The target is FliS from Chloroflexota, a chaperone involved in flagellar secretion. The binding site is a largely helical surface that takes in one loop and mixes nonpolar with charged side chains.

Target sequence: MKLPNPYQQYQATQIQTASTGELVLLLYDGAVRFLSRAQAALAERRLDDASADLVRAQEIVLELVAGLDLERGGALAANLRELYLFIYKTLLEANLRKDGTAIATALRLLEPVRSAWQAVVRGEAEAVQPARGGMVA

Starting binder, an 89-residue minibinder: MPSIVAAFAASMIPSEYYVYPENPSPETISFVYRALSNLASVIRELLEASEDDDDDDDDGIVLSEEERRIFEAMLENFEEALEYLREEL

Predicted structure:
């Protein structure tokens, strides 16, 4: 009648959360890739290509802002929001001035946040997949 | 009270989609500590460069007075989080 197995519910929730966490990592990887491409384009004086890549990175940063949970994340989430808004503004100005140094600053700010999130997502995946062994029995 | 690792994860994903880790491994805590420490270091460097350089063009980034206040408050919060993480190690 009632299924008294809370582990199955917990595991299903963890699988869904890991998928969401991977999506956040993909957003970070996309932003880093577009910013790196924009730097290369600026170095080669391909200004239209650099602008397109910067706009793409800005869109991703706004997605990261929209994904923040200020209620659960508290002060840390509020700090990340301010950091992302600063990055967004920095990229907007970099595009106006064609400033590769500003892009480098944005990358230096994004990289440690991505690393922290990757560590959390990787640790979560290991916790969700207990040694079931049964996959190869 | 959720751990700093759980608070970090919760800040990045809507609450309906995330079950934060109850007991993150020491390896996870160590990686988050290192990452947050690196972020704080970058922010500190930006604050120092903005304060010292009236020439402006060496680093290319100029912080407004409001941005400086925001980053200073952010550093205080990050340093507090780093202390909690260190104690969890």
């Amino acid at each position: 009648m009632k299924l008294p197995n809370p582990y199955q519910q917990y595991q299903a929730t963890q699988i869904q959360t890991a998928s969401t966490g991977e999506l956040v990592l993909l957003l970070y990887d996309g932003a880093v890739r577009f910013l790196s491409r924009a730097q290369a384009a600026l170095a080669e004086r391909r200004l239209d290509d650099a602008s397109a890549d910067l706009v793409r990175a800005q869109e991703i940063v706004l997605e990261l802002v929209a994904g923040l949970d200020l209620e659960r994340g508290g002060a840390l989430a509020a700090n990340l929001r301010e950091l992302y808004l600063f990055i967004y503004k920095t990229l907007l100005e970099a595009n106006l001035r064609k400033d590769g140094t500003a892009i480098a600053t944005a990358l230096r700010l994004l990289e440690p946040v991505r690393s922290a999130w990757q560590a959390v997502v990787r640790g979560e995946a290991e916790a969700v997949q207990p040694a079931r062994g049964g996959m190869v029995a | 009270m959720p751990s700093i690792v759980a608070a970090f994860a919760a800040s990045m994903i809507p609450s309906e989609y995330y079950v934060y880790p109850e007991n993150p491994s020491p390896e996870t805590i160590s990686f988050v500590y290192r990452a947050l420490s690196n972020l704080a270091s970058v922010i500190r460097e930006l604050l120092e460069a903005s304060e010292d350089d009236d020439d402006d063009d060496d680093d290319g980034i100029v912080l407004s007075e409001e941005e400086r206040r925001i980053f200073e408050a952010m550093l205080e919060n990050f340093e507090e989080a780093l202390e909690y993480l260190r104690e969890e190690l």

All structures and binding effects described here are computed predictions, not measurements. Each step edits the binder and is compared with the reference, the best design so far, beginning with the starting binder.

## Step 1: Position 78

Q: Binder Phe78 lies against target Leu76 and Asn79. What does Phe78Trp do?

A: The predicted effect is negative. Tryptophan keeps both partners without adding any, so its extra bulk may simply fit less well. Phe78 stays.

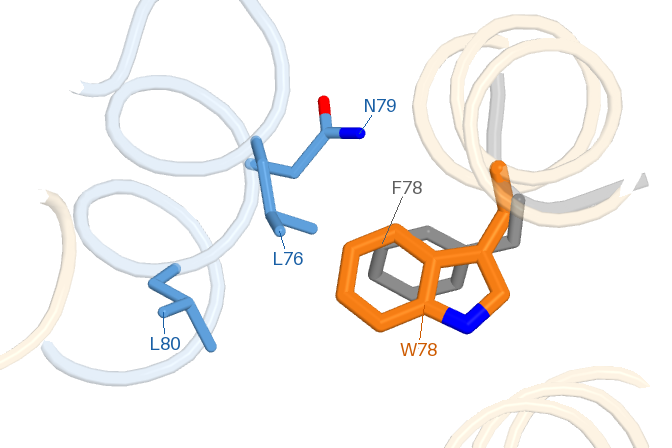
Phe78Trp beside Leu76, Asn79 and Leu80, with the old side chain gray, the new one orange and target residues blue. Only one of the repeated predictions is pictured each time, with dashes for its possible hydrogen bonds; some don't hold up in repeat predictions, and the text doesn't count them.

## Step 2: Position 35

Q: Ala35, in the binder's second helix, sits against target Ser115 and Ala116. How does Ala35Ile fare?

A: It is strongly disfavored by the calculation, which finds no reliable binding arrangement. The helices probably approach too closely here for a larger, branched side chain.

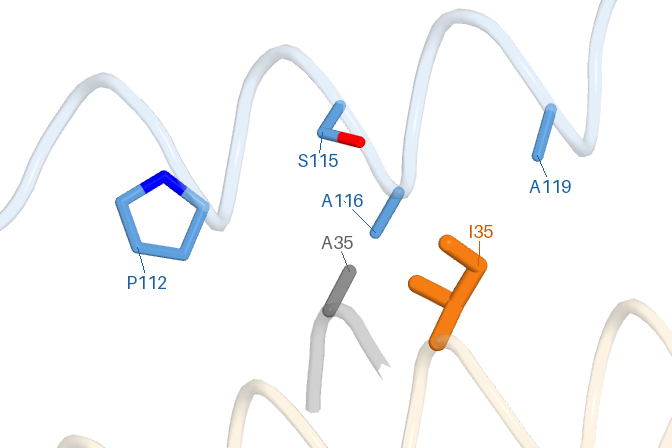
Ala35Ile near target Pro112, Ser115, Ala116 and Ala119.

## Step 3: Positions 21, 35 and 74

Q: Binder Pro21 touches target Glu124, Ala35 meets Ser115 and Ala116, and Met74 covers Asn79, Glu82 and Leu83. What follows from Pro21Lys, Ala35Tyr and Met74His together?

A: This variant is expected to be a much weaker binder, and its placement is uncertain. Crowding at position 35 would agree with step 2, but the three effects cannot be separated.

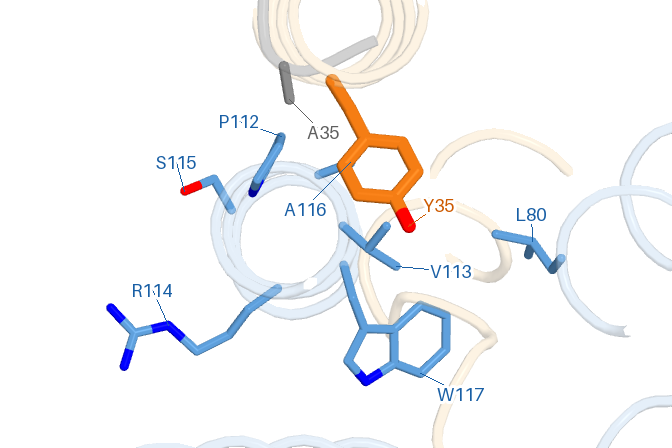
Ala35Tyr laid onto the reference pose, near target Pro112, Ser115, Ala116 and Trp117.

## Step 4: Position 10

Q: Ala10, in the binder's first helix, rests on target Arg72. What happens with Ala10Glu?

A: The edit is predicted to diminish binding. Glutamate still touches Arg72 but forms no salt bridge. It may pay the cost of shedding water without gaining a charge pair.

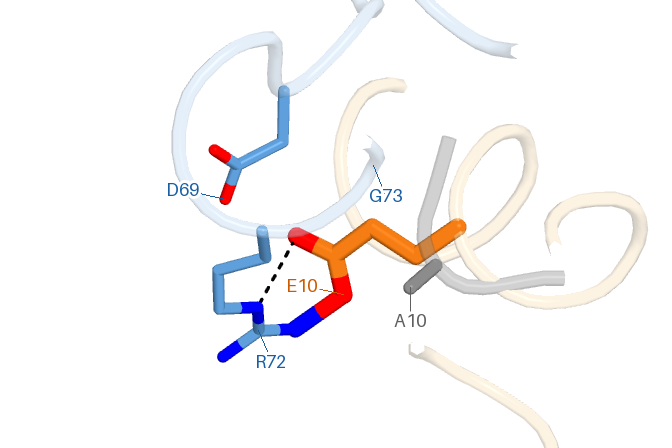
Ala10Glu beside target Asp69, Arg72 and Gly73.

## Step 5: Positions 9, 45 and 74

Q: Binder Ala9 touches target Trp117, Glu45 forms a salt bridge with Arg108, and Met74 covers Asn79, Glu82 and Leu83. How do Ala9Gly, Glu45Tyr and Met74Glu fare together?

A: The predicted effect is strongly negative, and no dependable complex emerges. Any of the edits could contribute: glycine loosens helices, tyrosine lacks the bridging charge, and the new glutamate would face target Glu82.

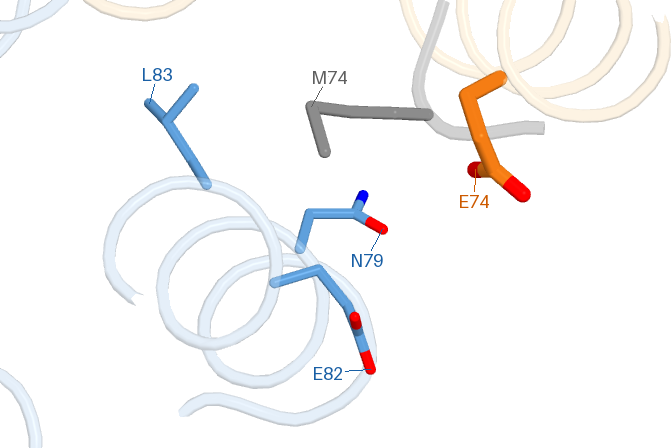
Met74Glu laid onto the reference pose, beside target Asn79, Glu82 and Leu83.

## Step 6: Position 31

Q: Phe31, in the binder's second helix, leans on target Ala119. What does Phe31Tyr do?

A: Predicted binding is essentially unchanged, so the reference stands. The ring still meets Ala119, and the added hydroxyl appears to be tolerated without helping.

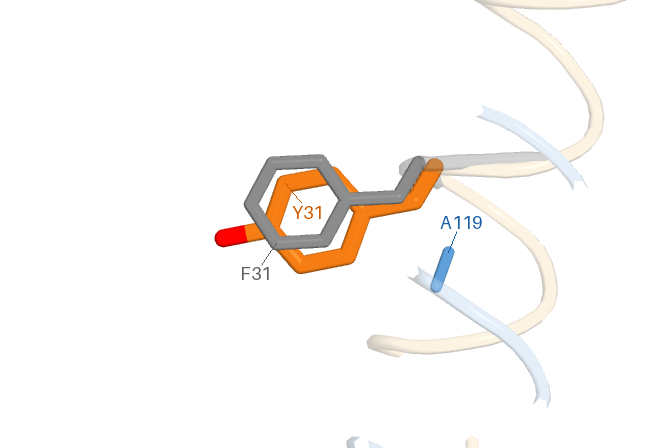
Phe31Tyr beside target Ala119.

## Step 7: Position 45

Q: Binder Glu45 pairs with target Arg108. What is the effect of Glu45Ala?

A: The calculation disfavors it. Alanine only grazes Arg108, and binder Met12 and Tyr17 lose contact with target Leu80 and Thr20, respectively. The missing salt bridge is the likeliest cause.

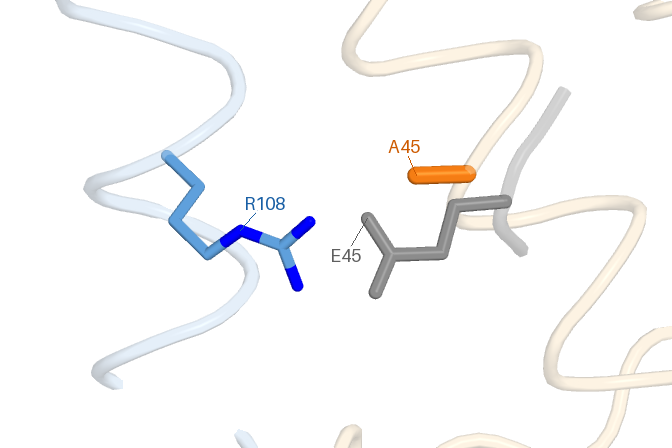
Glu45Ala beside target Arg108.

## Step 8: Positions 45, 61 and 77

Q: Binder Glu45 pairs with target Arg108, Ile61 lies on Ala102 and Thr105, and Asn77 hydrogen-bonds to Asn79. What comes of Glu45Lys, Ile61Leu and Asn77Ala?

A: The set is predicted to diminish binding sharply, and the binder cannot be placed with confidence. Lysine could repel Arg108, and alanine lacks asparagine's hydrogen-bonding group, but no single edit can be blamed.

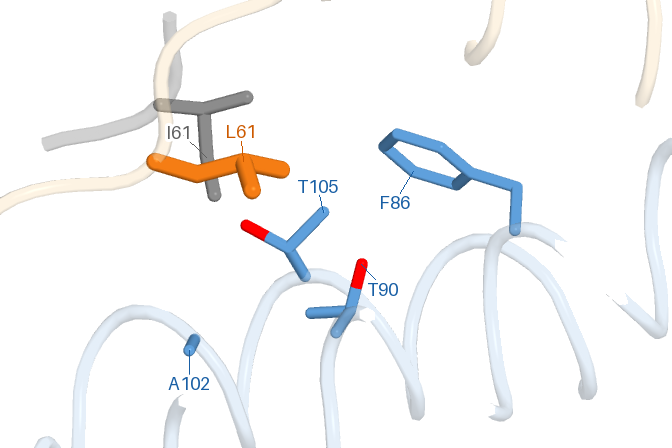
Ile61Leu near target Phe86, Thr90, Ala102 and Thr105.

## Step 9: Position 74

Q: Met74, in the binder's third helix, spans target Asn79, Glu82 and Leu83. How does Met74Leu fare?

A: A weaker binder is expected, so methionine stays. Leucine keeps Asn79 and Leu83 but no longer reaches Glu82. Although both side chains are nonpolar, the longer, more flexible methionine may follow this surface better.

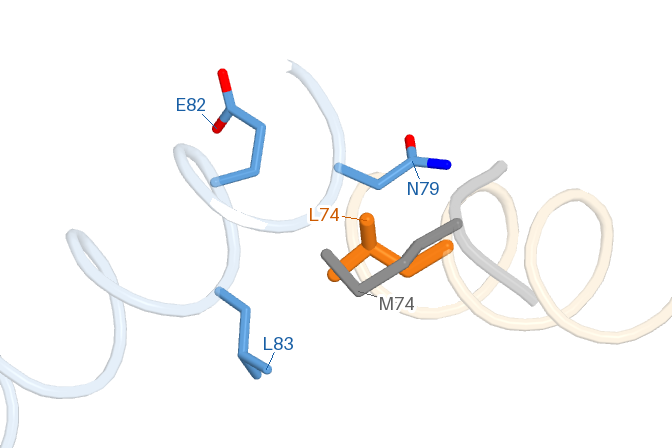
Met74Leu beside target Asn79, Glu82 and Leu83.

## Step 10: Positions 9, 10 and 70

Q: Binder Ala9, Ala10 and Ile70 touch target Trp117, Arg72 and Glu82, respectively. What do Ala9Asp, Ala10Thr and Ile70His do together?

A: They are heavily disfavored by the calculation, leaving no trustworthy pose to inspect. Aspartate and threonine both suit helices less than alanine, so the first helix may suffer, though histidine could also be responsible.

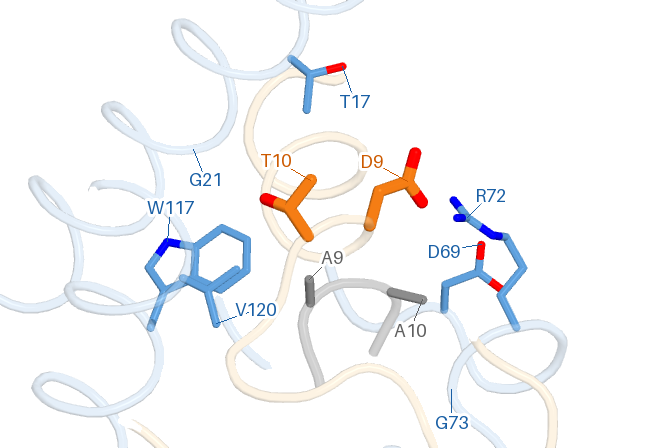
Ala9Asp and Ala10Thr laid onto the reference pose, near target Asp69, Arg72, Trp117 and Val120.

## Step 11: Position 11

Q: Ser11, in the binder's first helix, touches target Ala77 and makes a backbone-to-backbone hydrogen bond with target Asp69. What happens with Ser11Ala?

A: The edit is predicted to boost binding and enters the reference. Both interactions survive, since neither needs the hydroxyl. Binder Phe8 gains target Val120 and binder Thr28 gains target Gly123, while binder Ala9 and Phe78 leave target Trp117 and Leu76. Alanine probably steadies the helix and better suits its nonpolar neighbor.

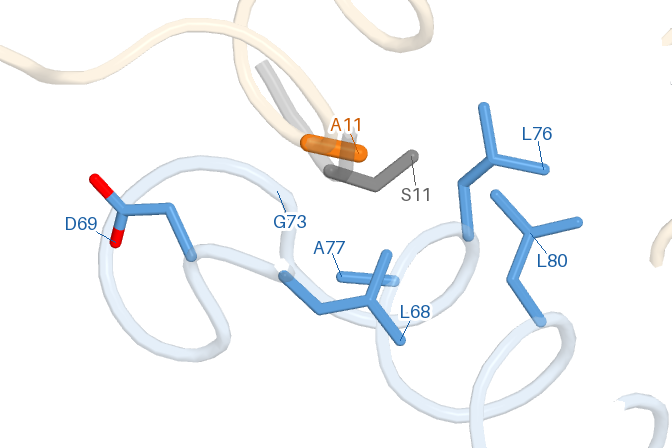
Ser11Ala near target Asp69, Leu76, Ala77 and Leu80.

## Step 12: Position 12

Q: Binder Met12 nestles among target Tyr28, Leu80 and Trp117. What does Met12Gln do?

A: The predicted effect is negative, and Met12 stays. Glutamine touches target Val24, Leu68 and Trp117 and hydrogen-bonds to Tyr84 and the Leu64 backbone, but leaves Tyr28 and Leu80. The new bonds may not outweigh the cost of burying a polar amide.

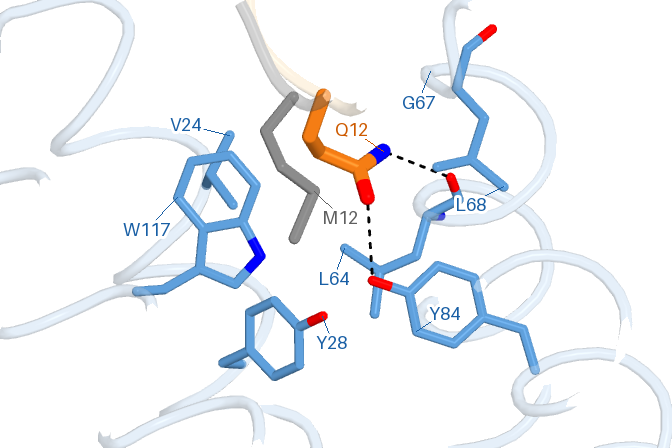
Met12Gln among target Val24, Tyr28, Leu64, Leu68, Tyr84 and Trp117.

## Step 13: Positions 31, 39 and 67

Q: Binder Phe31 touches target Ala119, and Leu39 contacts Leu83, Pro112 and Val113. Binder Glu67 lies against target Phe86 and forms a salt bridge with Lys89. How do Phe31His, Leu39His and Glu67Gln fare?

A: Together they are expected to make a far weaker binder, with no well-defined position on the target. A polar ring in the oily patch around position 39 is one plausible cause, and the removal of the charge at 67 is another.

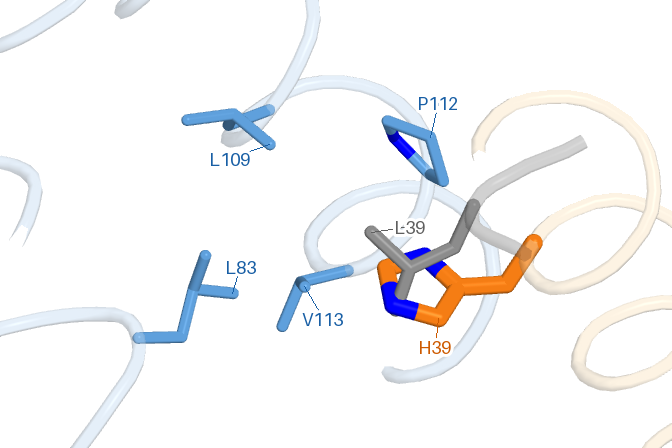
Leu39His among target Leu83, Leu109, Pro112 and Val113.

## Step 14: Position 74

Q: In the reference carrying Ala11, binder Met74 touches target Asn79 and Leu83. What does Met74Leu do here?

A: This time the predicted effect is strongly negative. Leucine keeps both partners, and binder Phe8 even gains target Leu80 and Trp117. The contacts do not explain the drop, and the lost Glu82 contact in step 9 cannot be the whole story.

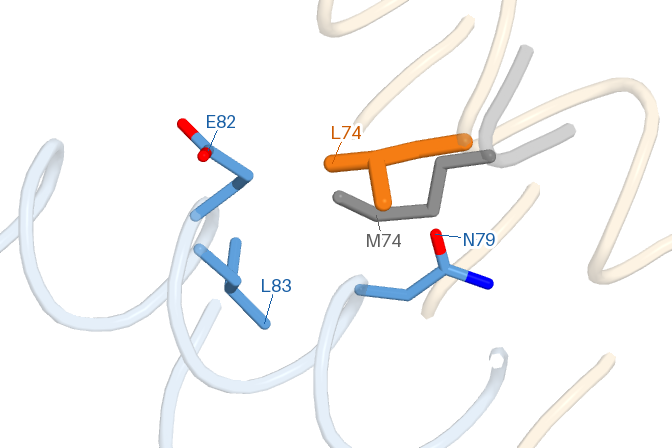
Met74Leu next to target Asn79, Glu82 and Leu83.

## Step 15: Positions 16, 60 and 71

Q: Binder loop residues Glu16 and Gly60 have no lasting target contact, while Phe71 in the third helix meets target Phe86. What follows from Glu16Pro, Gly60Val and Phe71Leu?

A: The calculation favors the combination, and all three edits join the reference. Pro16 brushes target Arg72, Val60 brushes target Thr101, and Leu71 keeps Phe86. Binder Phe8 gains target Leu80 and Trp117, and binder Leu39 gains target Leu109, while binder Met12 and Ile70 lose target Leu80 and Glu82. Proline and valine may stiffen their loops, but the credit belongs to the set.

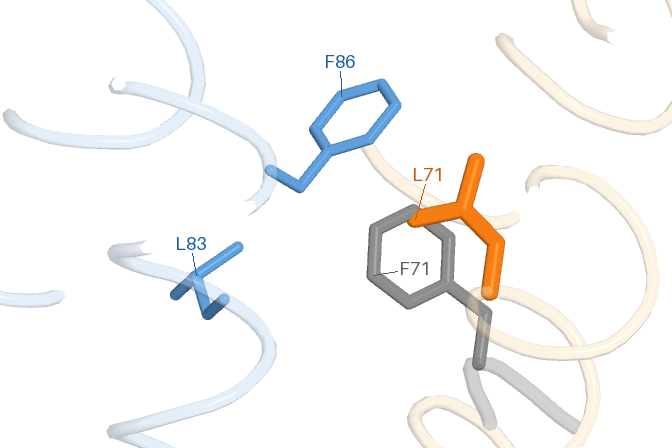
Phe71Leu beside target Leu83 and Phe86.

## Step 16: Position 14

Q: Pro14, in the loop after the binder's first helix, only grazes target Gly67. What is the effect of Pro14Arg?

A: A stronger binder is expected, and Arg14 is carried forward. It hydrogen-bonds to the backbone of target Ala66 and Leu68, bonds backbone-to-backbone with Gly67, and rests on Asp69. Binder Tyr18 also gains target Trp117. Proline has no hydrogen-bond donor, whereas arginine offers a backbone NH and a long donor-rich side chain, which likely suit the carbonyls where this target helix ends.

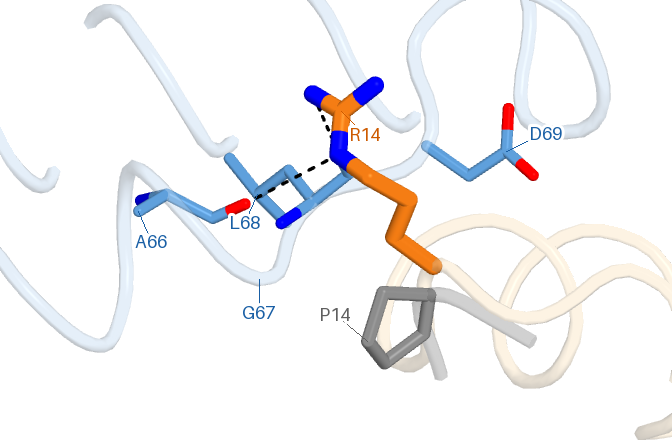
Pro14Arg beside target Ala66, Gly67, Leu68 and Asp69.

## Step 17: Position 32

Q: Val32, in the binder's second helix, lightly touches target Ala116, Ala119 and Val120. How does Val32Phe fare?

A: It is predicted to diminish binding, so Val32 stays. The ring sits more firmly on Ala116 and Ala119, and contacts shift elsewhere: binder Ser25 gains a hydrogen bond to target Glu126, but binder Leu36 and Tyr18 lose target Ala116 and Trp117. The added bulk may displace neighbors rather than fill a gap.

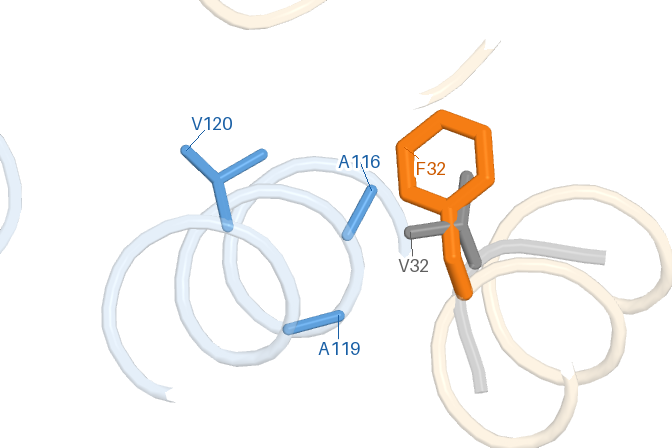
Val32Phe beside target Ala116, Ala119 and Val120.

## Step 18: Positions 4, 25 and 74

Q: Binder Ile4 brushes target Leu76, and Ser25 has no stable partner. Binder Met74 covers target Asn79, Glu82 and Leu83, with a backbone hydrogen bond to Asn79. What comes of Ile4Gly, Ser25Arg and Met74Pro?

A: The trio is strongly disfavored by the calculation. Arg25 forms a salt bridge with target Glu126, but Gly4 makes no consistent contact, and Pro74 loses Leu83 and the hydrogen bond while only skimming Asn79 and Glu82. Proline and glycine may unsettle their helices, although the edits' separate effects are unknown.

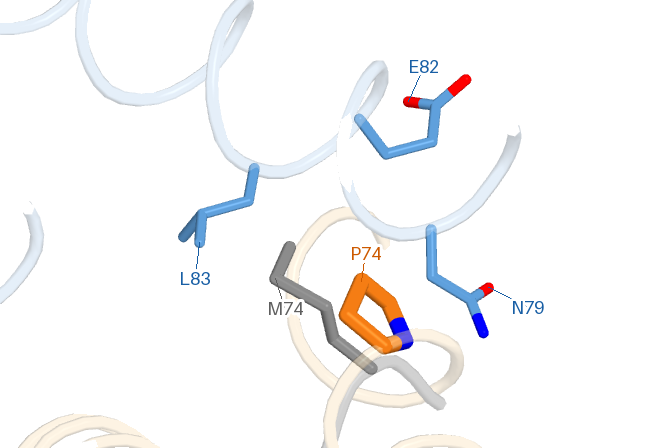
Met74Pro beside target Asn79, Glu82 and Leu83.

## Step 19: Position 12

Q: Binder Met12 now touches target Tyr28 and Trp117. What does Met12Gln do in this reference?

A: The predicted effect is about neutral, and the reference keeps methionine. Glutamine contacts target Val24, Tyr84 and Trp117, again hydrogen-bonding to Tyr84 and the Leu64 backbone. Unlike in step 12, methionine has no Leu80 contact to give up, which may make the exchange more even.

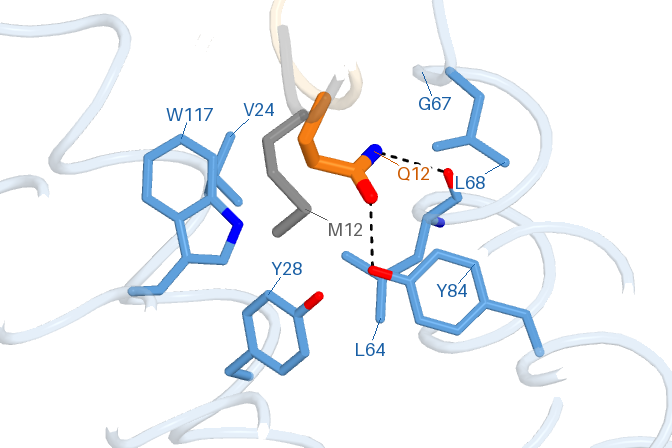
Met12Gln near target Val24, Tyr28, Leu64, Tyr84 and Trp117.

## The best design

The best design is the reference from step 16, carrying Ser11Ala, Pro14Arg, Glu16Pro, Gly60Val and Phe71Leu. It is expected to be a much stronger binder than the starting design, and its interface is predicted with confidence.

Final sequence: MPSIVAAFAAAMIRSPYYVYPENPSPETISFVYRALSNLASVIRELLEASEDDDDDDDDVIVLSEEERRILEAMLENFEEALEYLREEL

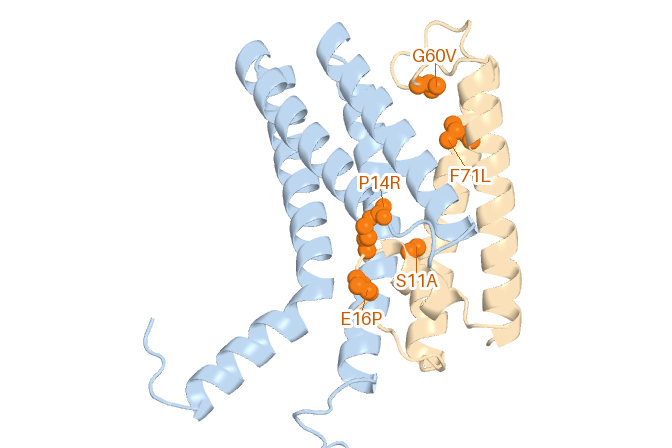
The final complex, with the target pale blue, the binder pale orange and side chains that differ from the start as orange spheres.

## What this target wants

The predictions favor a nonpolar core. Binder Phe8, Met12 and Ile13 gather around target Trp117, binder Leu39, Val42 and Leu46 line the patch around target Leu109, and binder Leu71 meets target Phe86. These roles rest mainly on modelled contacts. Single edits give firmer support for methionine over leucine at binder position 74, against target Asn79 and Leu83, and for phenylalanine over tryptophan at 78, against target Leu76.

Small side chains are favored at close approaches: binder Ala11 against target Ala77, and binder Ala35 and Val32 facing target Ala116. Position 31 accepts phenylalanine or tyrosine.

Among polar interactions, the predictions favor binder Arg14 donating hydrogen bonds to the target backbone from Ala66 to Leu68, and binder Glu45 pairing with target Arg108.

They argue against added bulk at binder positions 32, 35 and 78, glutamate at 10, removing the acid at 45, and replacing Met74. Glutamine at 12 is at best neutral, a reminder that extra hydrogen bonds do not guarantee stronger predicted binding.